# Reading a Nanobody Interface, One Mutation at a Time

The target is the carboxypeptidase-like regulatory domain-containing protein from Polyangium, and the binder is a nanobody.

Target sequence: MGKIRAAMVSLALVSIAPRAEAQDASLAGYVREAPSLRAVPAMTVRLLAPPGARQPEMLTLTNVQGQFRFSSLSPGSYMLEVLQGTHVVSREIVEVSGEATKDVIVRRVP

Starting nanobody sequence: QVQLVESGGGLVQAGGSLRLSCAASGSLGKIYIMGWYRQAPGKQRELVAAITSDGIIAYADSVKGRFTLSRDNAKNTVYLQMNSLKPEDTAVYYCNVLRGGHYWGQGTQVTVSS

Predicted structure:
Amino acid sequence: MGKIRAAMVSLALVSIAPRAEAQDASLAGYVREAPSLRAVPAMTVRLLAPPGARQPEMLTLTNVQGQFRFSSLSPGSYMLEVLQGTHVVSREIVEVSGEATKDVIVRRVP
Amino acid sequence: QVQLVESGGGLVQAGGSLRLSCAASGSLGKIYIMGWYRQAPGKQRELVAAITSDGIIAYADSVKGRFTLSRDNAKNTVYLQMNSLKPEDTAVYYCNVLRGGHYWGQGTQVTVSS
Repeated sequence: MGKIRAAMVSLALVSIAPRAEAQDASLAGYVREAPSLRAVPAMTVRLLAPPGARQPEMLTLTNVQGQFRFSSLSPGSYMLEVLQGTHVVSREIVEVSGEATKDVIVRRVP
Repeated sequence: QVQLVESGGGLVQAGGSLRLSCAASGSLGKIYIMGWYRQAPGKQRELVAAITSDGIIAYADSVKGRFTLSRDNAKNTVYLQMNSLKPEDTAVYYCNVLRGGHYWGQGTQVTVSS
């Protein structure tokens, strides 16, 4: 008799609560240029969320150390783009869960 | 749609200063990057300075320490204070908003004579 209740409770709990409150994930990293691996400041970094996400696009800029950070993310697969001016110079799928990190190597073009 | 109105360009001697302004009209939404690009004759348009909607500012290396970007939150307006101008800063300066895609101003000429 208790086993039937446990089965129904586990189904309901899995579908509702944990995913709605898991927007504490983050993605951070560095942008460096090949071949020197020197930090690249002032690059636009765009993060595209999975379809149906509340915020489909997030934007930031690299600092003087080439660092970028996105906070308050739901776990999932994101497209990470780095732009030099208006040109996309890197595009990668990044899995985000918890505090994810991703370093990006770009080839800057004049 | 977003419309951008620039002002403040002109002719100045090397070592001088100019202040550009750009007012955005229309809806910027909550997530955008706004700033300035420049294009000299025969060159590609390059980023000068930009600010994110949450206040992160970045500068191109060639202008860092000489140019200052600021924003008036109430007016959706950005200002580029350009100090210690050099002939190499001569270009058409374009205001830009990135939000889904790029929105551009008409451009304002900055000419720095030696």

Residues are numbered sequentially along each chain as shown. Everything said here about structure and binding comes from computer prediction, not from laboratory measurement.

## Round 1: I31V and I56T

What happens when two binding loops are trimmed at once, with I31V in CDR1 and I56T in CDR2? The pair is predicted to bind much more weakly than the starting design, which stays the best design so far. In that design, the binder's I31 lies against Q55, M58 and L59 of the target, while I56 only grazes T60 and L61. With both mutations the model no longer settles on a reliable pose, so no new contacts can be read. Valine is shorter than isoleucine and threonine is more polar, so a loss of greasy contact is a plausible cause, but the round cannot say which mutation matters more.

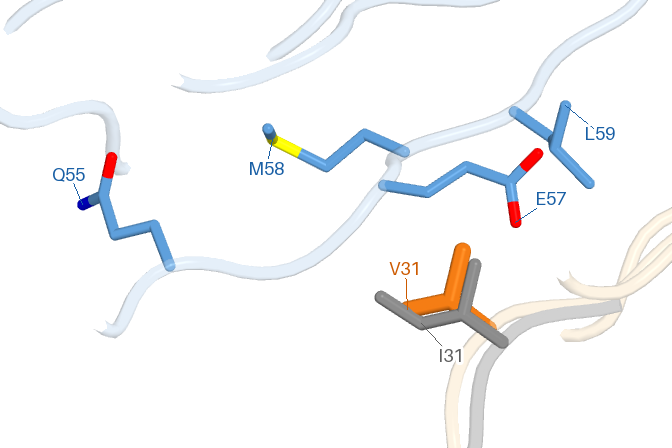
Close-up of I31V, with the old side chain in gray, the new one in orange and target residues Q55, E57, M58 and L59 in blue. In every panel, a dashed line is a polar contact in that particular model; the description keeps to bonds found in a majority of the models.

## Round 2: T52Y and G100I

Can larger side chains fill more space, using T52Y in CDR2 and G100I in CDR3? This double mutation is predicted to weaken binding severely, and the starting design remains the one to build on. There, T52 sits against T60 and L61 of the target, and the backbone of G100 hydrogen-bonds to E57. Neither contact can be traced in the variant, because its pose is unreliable. Both new side chains are much bulkier than the ones they replace, so crowding is a reasonable suspicion, though the two effects cannot be separated.

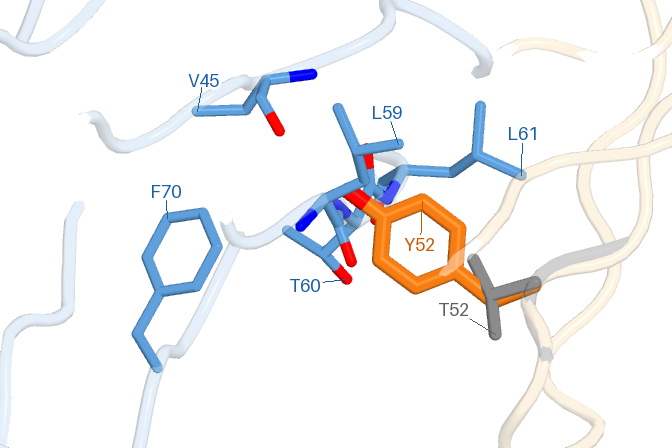
Close-up of T52Y, laid onto the earlier design's pose, with target residues V45, L59, T60, L61 and F70.

## Round 3: G100R

What if G100 in CDR3 takes on a long, positively charged side chain, through G100R alone? The modelled interface deteriorates sharply, so the starting design is kept once more. Position 100 matters there through its backbone, which hydrogen-bonds to E57 of the target. An arginine near an acidic residue looks attractive on paper, yet the model finds no dependable placement for this variant. The contacts do not show why.

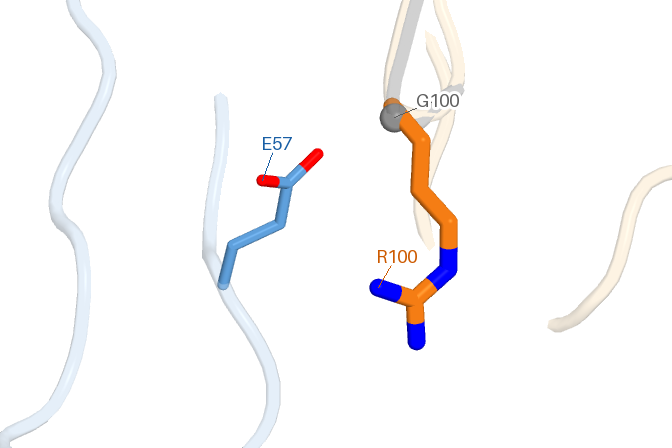
Close-up of G100R, with target residue E57.

## Round 4: I31H

How does CDR1 respond when a greasy residue becomes a polar ring, through I31H? This mutation is predicted to strengthen binding, and it is carried forward as the new best design so far. The old I31 touches Q55, M58 and L59 of the target; H31 instead rests on P56 and M58. Nearby, the binder's I33 picks up a contact with T44. Histidine can face both greasy and polar neighbours, which may suit this mixed stretch of the target better than a purely aliphatic side chain does.

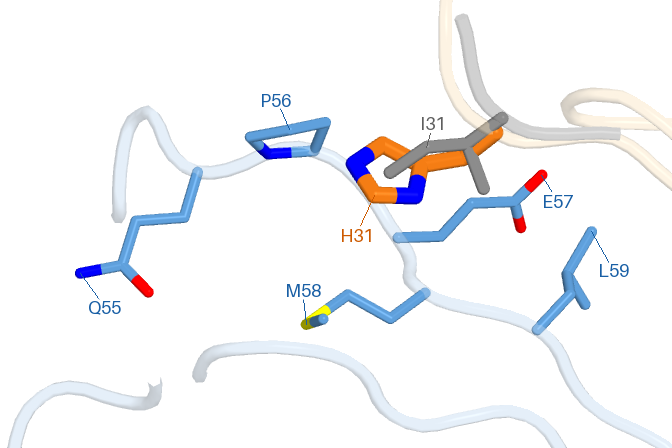
Close-up of I31H, with target residues Q55, P56, E57, M58 and L59.

## Round 5: H31Y and A58F

Would two larger aromatic side chains do more, with H31Y in CDR1 and A58F in CDR2? Together they are predicted to diminish binding drastically, and the design with H31 stays in place. Before the change, H31 meets P56 and M58, while the small A58 nestles against A42 and L61 of the target. Afterwards the pose is too uncertain to interpret. Phenylalanine is far larger than alanine, so it may not fit where A58 sits, but H31Y could also be to blame.

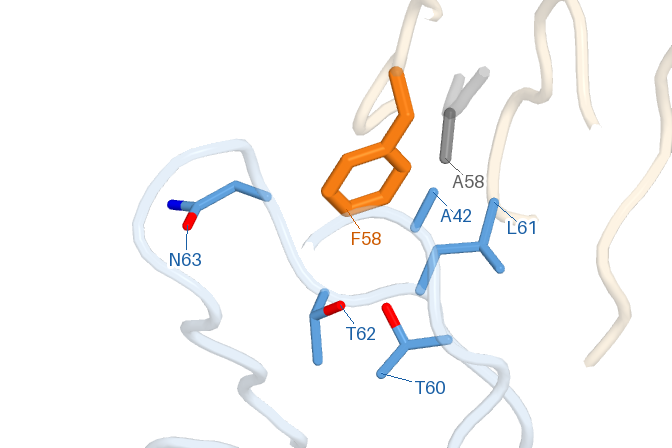
Close-up of A58F, with target residues A42, T60, L61, T62 and N63.

## Round 6: I56V

Does shortening one CDR2 side chain by a single carbon, through I56V, make any difference? It does: the variant is predicted to bind more weakly, and I56 is retained. In the best design so far, I56 lightly touches T60 and L61 of the target. V56 keeps only the light touch on L61. The shorter side chain probably reaches less far, which fits the loss of T60.

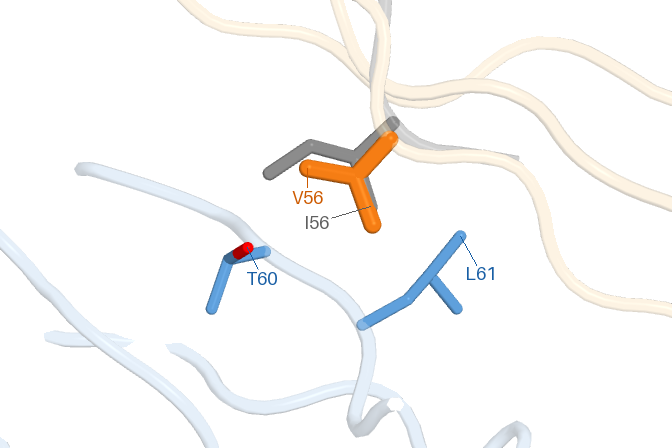
Close-up of I56V, with target residues T60 and L61.

## Round 7: I56Q

Could the same CDR2 position do better with a polar side chain, through I56Q? Here too the modelled interface deteriorates, and I56 stays. The contacts alone might suggest otherwise, since Q56 forms a hydrogen bond to T60 of the target where I56 merely brushes T60 and L61. One possible reading is that the new bond does not repay the loss of greasy contact with L61. A hydrogen bond gained is not automatically binding gained.

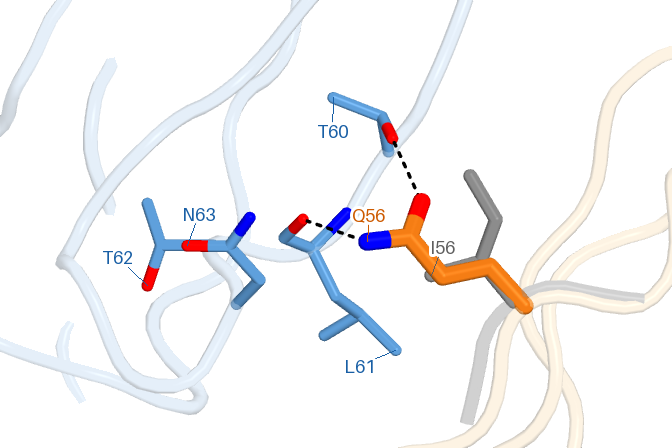
Close-up of I56Q, with target residues T60, L61, T62 and N63.

## Round 8: I33V and R99M

What do I33V in CDR1 and R99M in CDR3 do as a pair? They are predicted to weaken binding, so both original residues are kept. I33 starts out against T44, L59 and L61 of the target; V33 holds on to the two leucines but loses T44. At position 99, arginine and methionine alike make only slight contact with E57. The smaller valine may fill its site less well, but the loss of arginine's positive charge near acidic E57 could contribute too, and this round cannot divide the blame.

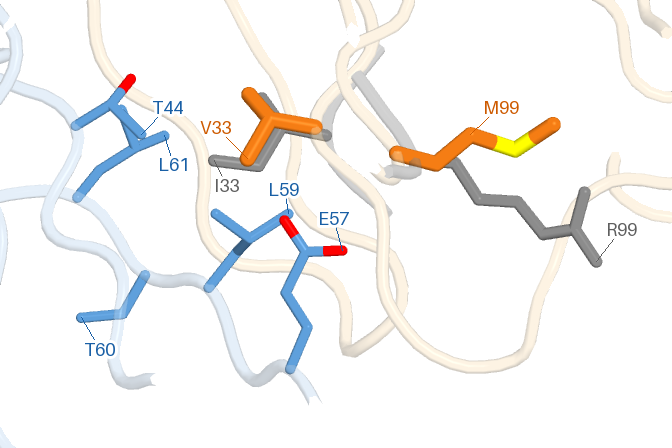
Close-up of I33V and R99M, with target residues T44, E57, L59, T60 and L61.

## Round 9: Y32W, T52N and G100L

How does the design take one mutation in each binding loop, with Y32W in CDR1, T52N in CDR2 and G100L in CDR3? Very poorly: the triple variant is predicted to bind far more weakly, and the best design so far is unchanged. Before mutation, Y32 skims L59 of the target, T52 sits against T60 and L61, and the backbone of G100 hydrogen-bonds to E57. None of this can be followed into the variant, whose pose is not trustworthy. With three changes at once, no single one can be held responsible.

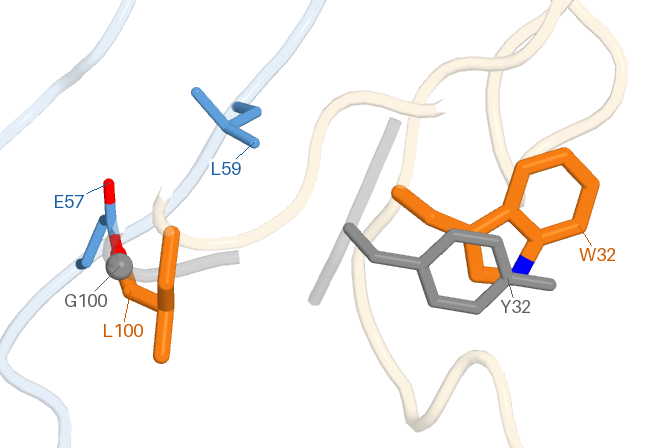
Close-up of G100L and Y32W, with target residues E57 and L59.

## Round 10: G100R

G100R returns, this time in a design that carries H31 instead of I31. Does the new setting matter? Now the mutation leaves predicted binding about where it was, so G100 is kept and the best design so far does not change. The backbone hydrogen bond from position 100 to E57 of the target is present before and after. In round 3 the same mutation is very damaging, and the only difference between the two backgrounds is residue 31. The effect of a mutation can therefore depend on its neighbours, although the contacts do not reveal how these two positions influence each other.

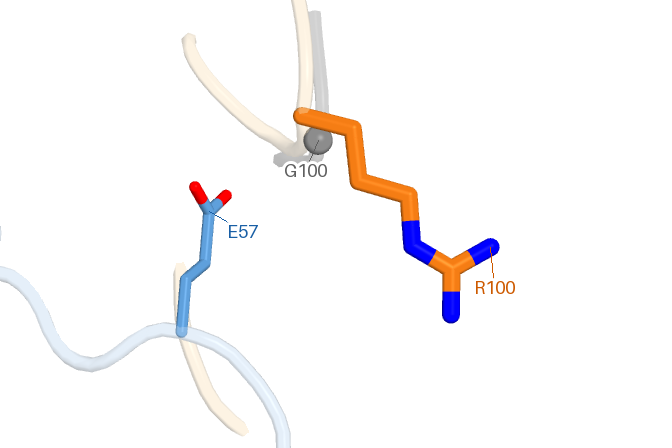
Close-up of G100R, with target residue E57.

## Round 11: I33Y, L98Y and R99E

What follows from I33Y in CDR1 together with L98Y and R99E in CDR3? The trio is predicted to diminish binding severely, and none of it is carried forward. I33 normally rests on T44, L59 and L61 of the target, L98 on L59, and R99 makes slight contact with E57. The variant's pose is too unsure to show what replaces them. Glutamate brings a negative charge close to the target's own negative E57, so repulsion is one plausible contributor, alongside two bulky tyrosines in greasy spots.

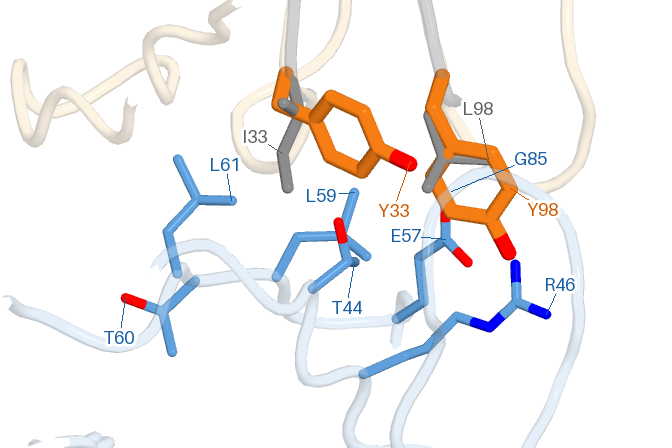
Close-up of I33Y and L98Y, laid onto the earlier design's pose, with target residues T44, R46, E57, L59, T60, L61 and G85.

## Round 12: Y32P, I33V and I56V

Can CDR1 accept Y32P and I33V while CDR2 takes I56V? This combination is predicted to bind much more weakly, and the best design so far stands. It puts at risk the light touch of Y32 on L59, the contacts of I33 with T44, L59 and L61, and the light touch of I56 on T60 and L61, all on the target. No reliable pose emerges to show which survive. I56V alone costs less in round 6, as does I33V beside R99M in round 8. Proline, which stiffens the backbone, may therefore account for part of the extra damage, but that remains a guess.

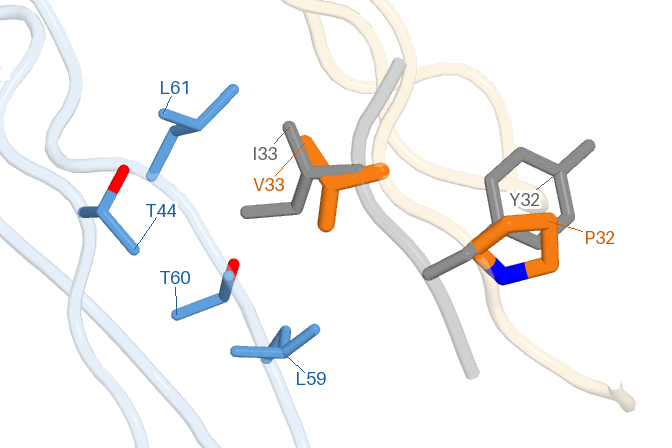
Close-up of I33V and Y32P, laid onto the earlier design's pose, with target residues T44, L59, T60 and L61.

## Round 13: T52S and G100R

What if G100R in CDR3 is joined by T52S, which removes a single methyl group in CDR2? The pair is predicted to boost binding greatly, and both mutations enter the new best design so far. S52 keeps the contacts of T52 with T60 and L61 of the target, and the backbone of R100 keeps its hydrogen bond to E57. The gains appear nearby: D54 now hydrogen-bonds to T60, and I56 settles more firmly against L61 and N63. Since G100R alone changes almost nothing in this background, the improvement depends on T52S, either by itself or in partnership with R100. The smaller serine may give CDR2 room to sit closer.

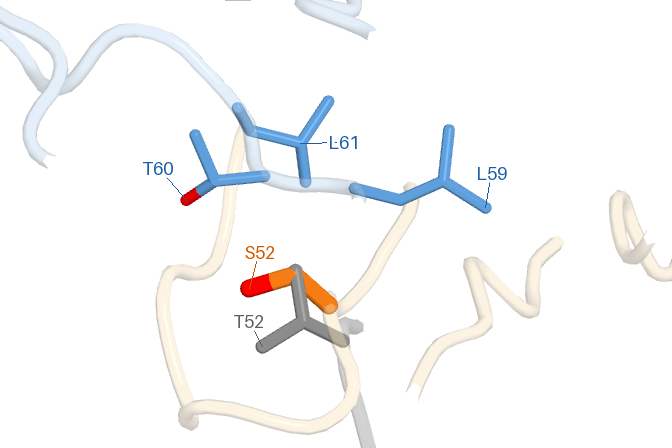
Close-up of T52S, with target residues L59, T60 and L61.

## Round 14: K30S, I56Q and H102F

How do K30S in CDR1, I56Q in CDR2 and H102F in CDR3 behave together? As a set they are predicted to strengthen binding, and all three are carried forward. K30 has no steady contact with the target, whereas S30 lightly touches Q55. I56 gives up its firmer hold on L61 and N63, and Q56 only skims T60, L61 and N63. The clearest gain is at position 102, where histidine meets T86 alone but phenylalanine reaches both L83 and T86. The larger, greasier ring is a likely help beside L83, though the round does not isolate it. I56Q is unfavourable by itself in round 7, in an earlier background, so its own share here is uncertain.

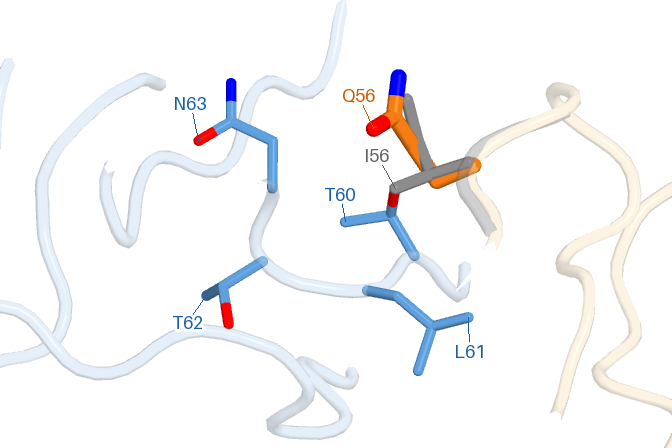
Close-up of I56Q, with target residues T60, L61, T62 and N63.

## Round 15: I33A

How much rests on the I33 side chain in CDR1, when I33A cuts most of it away? A great deal, it seems: the variant is predicted to bind far more weakly, and I33 is kept. In the best design so far, I33 lies against T44, L59 and L61 of the target. With alanine, the model loses its confident pose. As a single mutation, this gives a cleaner answer than most: alanine is probably too small to cover the greasy surface that isoleucine covers.

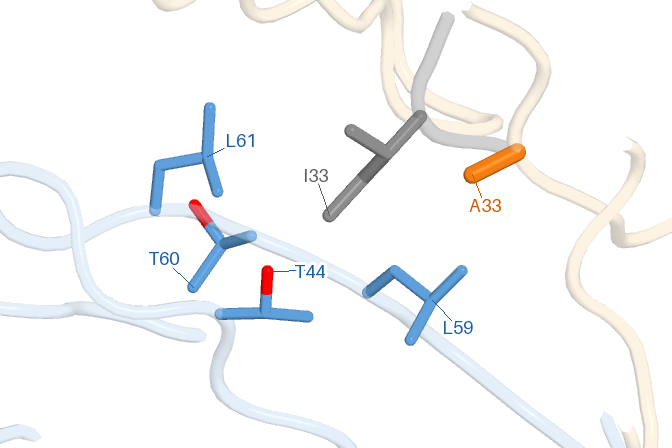
Close-up of I33A, with target residues T44, L59, T60 and L61.

## Round 16: H31Y and L98Y

Do tyrosines at two contact positions help, with H31Y in CDR1 and L98Y in CDR3? The modelled interface deteriorates badly, and H31 and L98 remain. On contacts alone, this is a surprise. Y31 touches the same Q55, E57 and M58 of the target as H31 does, and Y98 extends from L59 to T44, R46 and L83, adding a hydrogen bond to R46. The contacts do not explain the loss, a reminder that a longer contact list need not mean a better interface.

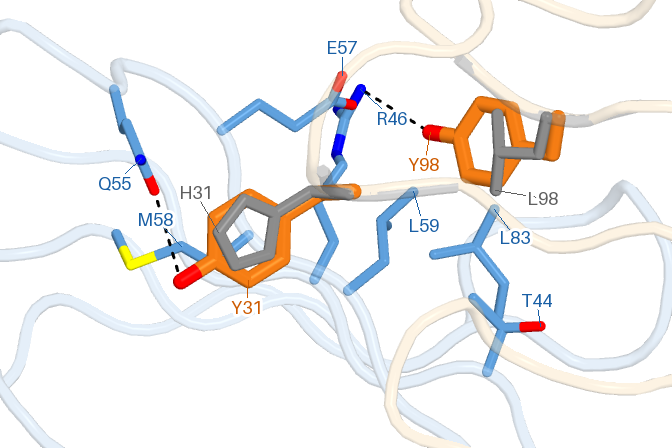
Close-up of H31Y and L98Y, with target residues T44, R46, Q55, E57, M58, L59 and L83.

## Round 17: Y32H, D54A and R99A

What becomes of the design under Y32H in CDR1, D54A in CDR2 and R99A in CDR3? It is predicted to bind much more weakly, so all three original residues stay. Y32 and R99 make only slight contacts, with L59 and E57 of the target respectively, whereas D54 hydrogen-bonds to T60. The variant has no dependable pose to compare. Alanine has no polar side-chain group to replace D54's bond, which may be part of the cost, but the other two changes cannot be excluded.

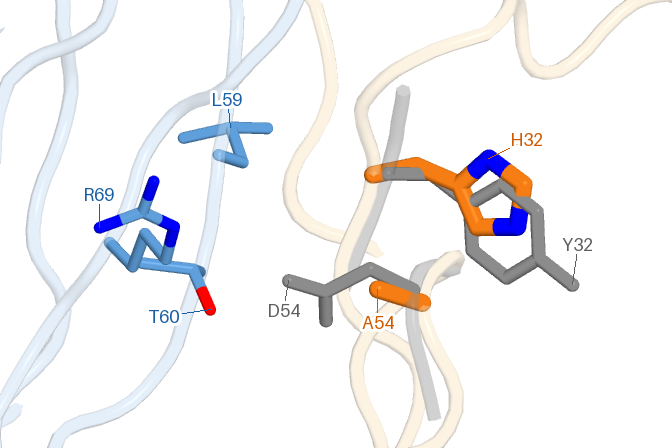
Close-up of D54A and Y32H, laid onto the earlier design's pose, with target residues L59, T60 and R69.

## Round 18: I51L and S52M

Can CDR2 absorb two greasy replacements side by side, I51L and S52M? The pair is predicted to weaken binding heavily, and the best design so far is not replaced. I51 only grazes L61 of the target, while S52 sits against T60 and L61. Once both are changed, the pose becomes unreliable. Methionine is much longer than serine and lacks its hydroxyl, so it may fit poorly beside T60, though I51L is not tested separately.

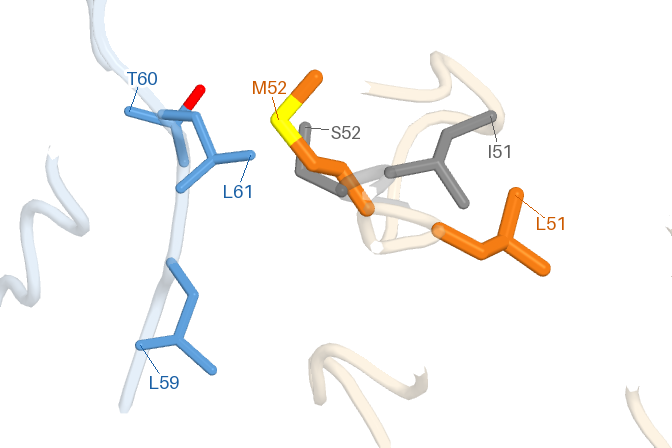
Close-up of S52M and I51L, with target residues L59, T60 and L61.

## What this target wants from a binder

The best design overall is the one reached in round 14. It differs from the start by K30S, I31H, T52S, I56Q, G100R and H102F, and is predicted to bind far more tightly than the starting design.

Final nanobody sequence: QVQLVESGGGLVQAGGSLRLSCAASGSLGSHYIMGWYRQAPGKQRELVAAISSDGQIAYADSVKGRFTLSRDNAKNTVYLQMNSLKPEDTAVYYCNVLRRGFYWGQGTQVTVSS

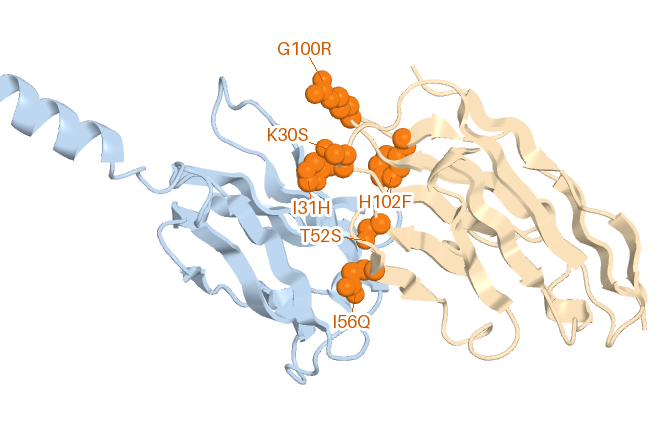
The whole final complex, with the target in pale blue, the binder in pale orange and the side chains that differ from the start as orange spheres.

The predictions favor a greasy core with polar contacts around it. At the core, the binder's I33 covers T44, L59 and L61 of the target, and it should stay a full-sized aliphatic residue: alanine alone is very costly, and valine and tyrosine fare badly in company. L98, against L59, also looks best left as leucine, since both variants with tyrosine there do poorly, though never with that change alone.

CDR2 calls for small side chains. Serine at position 52 suits the surface of T60 and L61, while variants with tyrosine, asparagine or methionine there all fail alongside other changes. A58 fits beside A42 and L61, and phenylalanine there is a risk. D54 is worth keeping for its hydrogen bond to T60. Position 56 depends on its setting, so it deserves retesting whenever its neighbours change.

Around the edge, histidine at position 31 suits the stretch from Q55 to M58 better than isoleucine, and tyrosine has not matched it in combination. Position 100 serves E57 through its backbone; arginine is acceptable there only in the right background. Keeping R99 near acidic E57 is sensible, since every variant without it loses, though always with other changes. Phenylalanine at position 102 is a promising partner for L83 and T86. Y37, against G85, and W104, against T86, are never varied, so their importance remains untested.

Above all, the predictions advise against adding bulk or counting contacts for their own sake.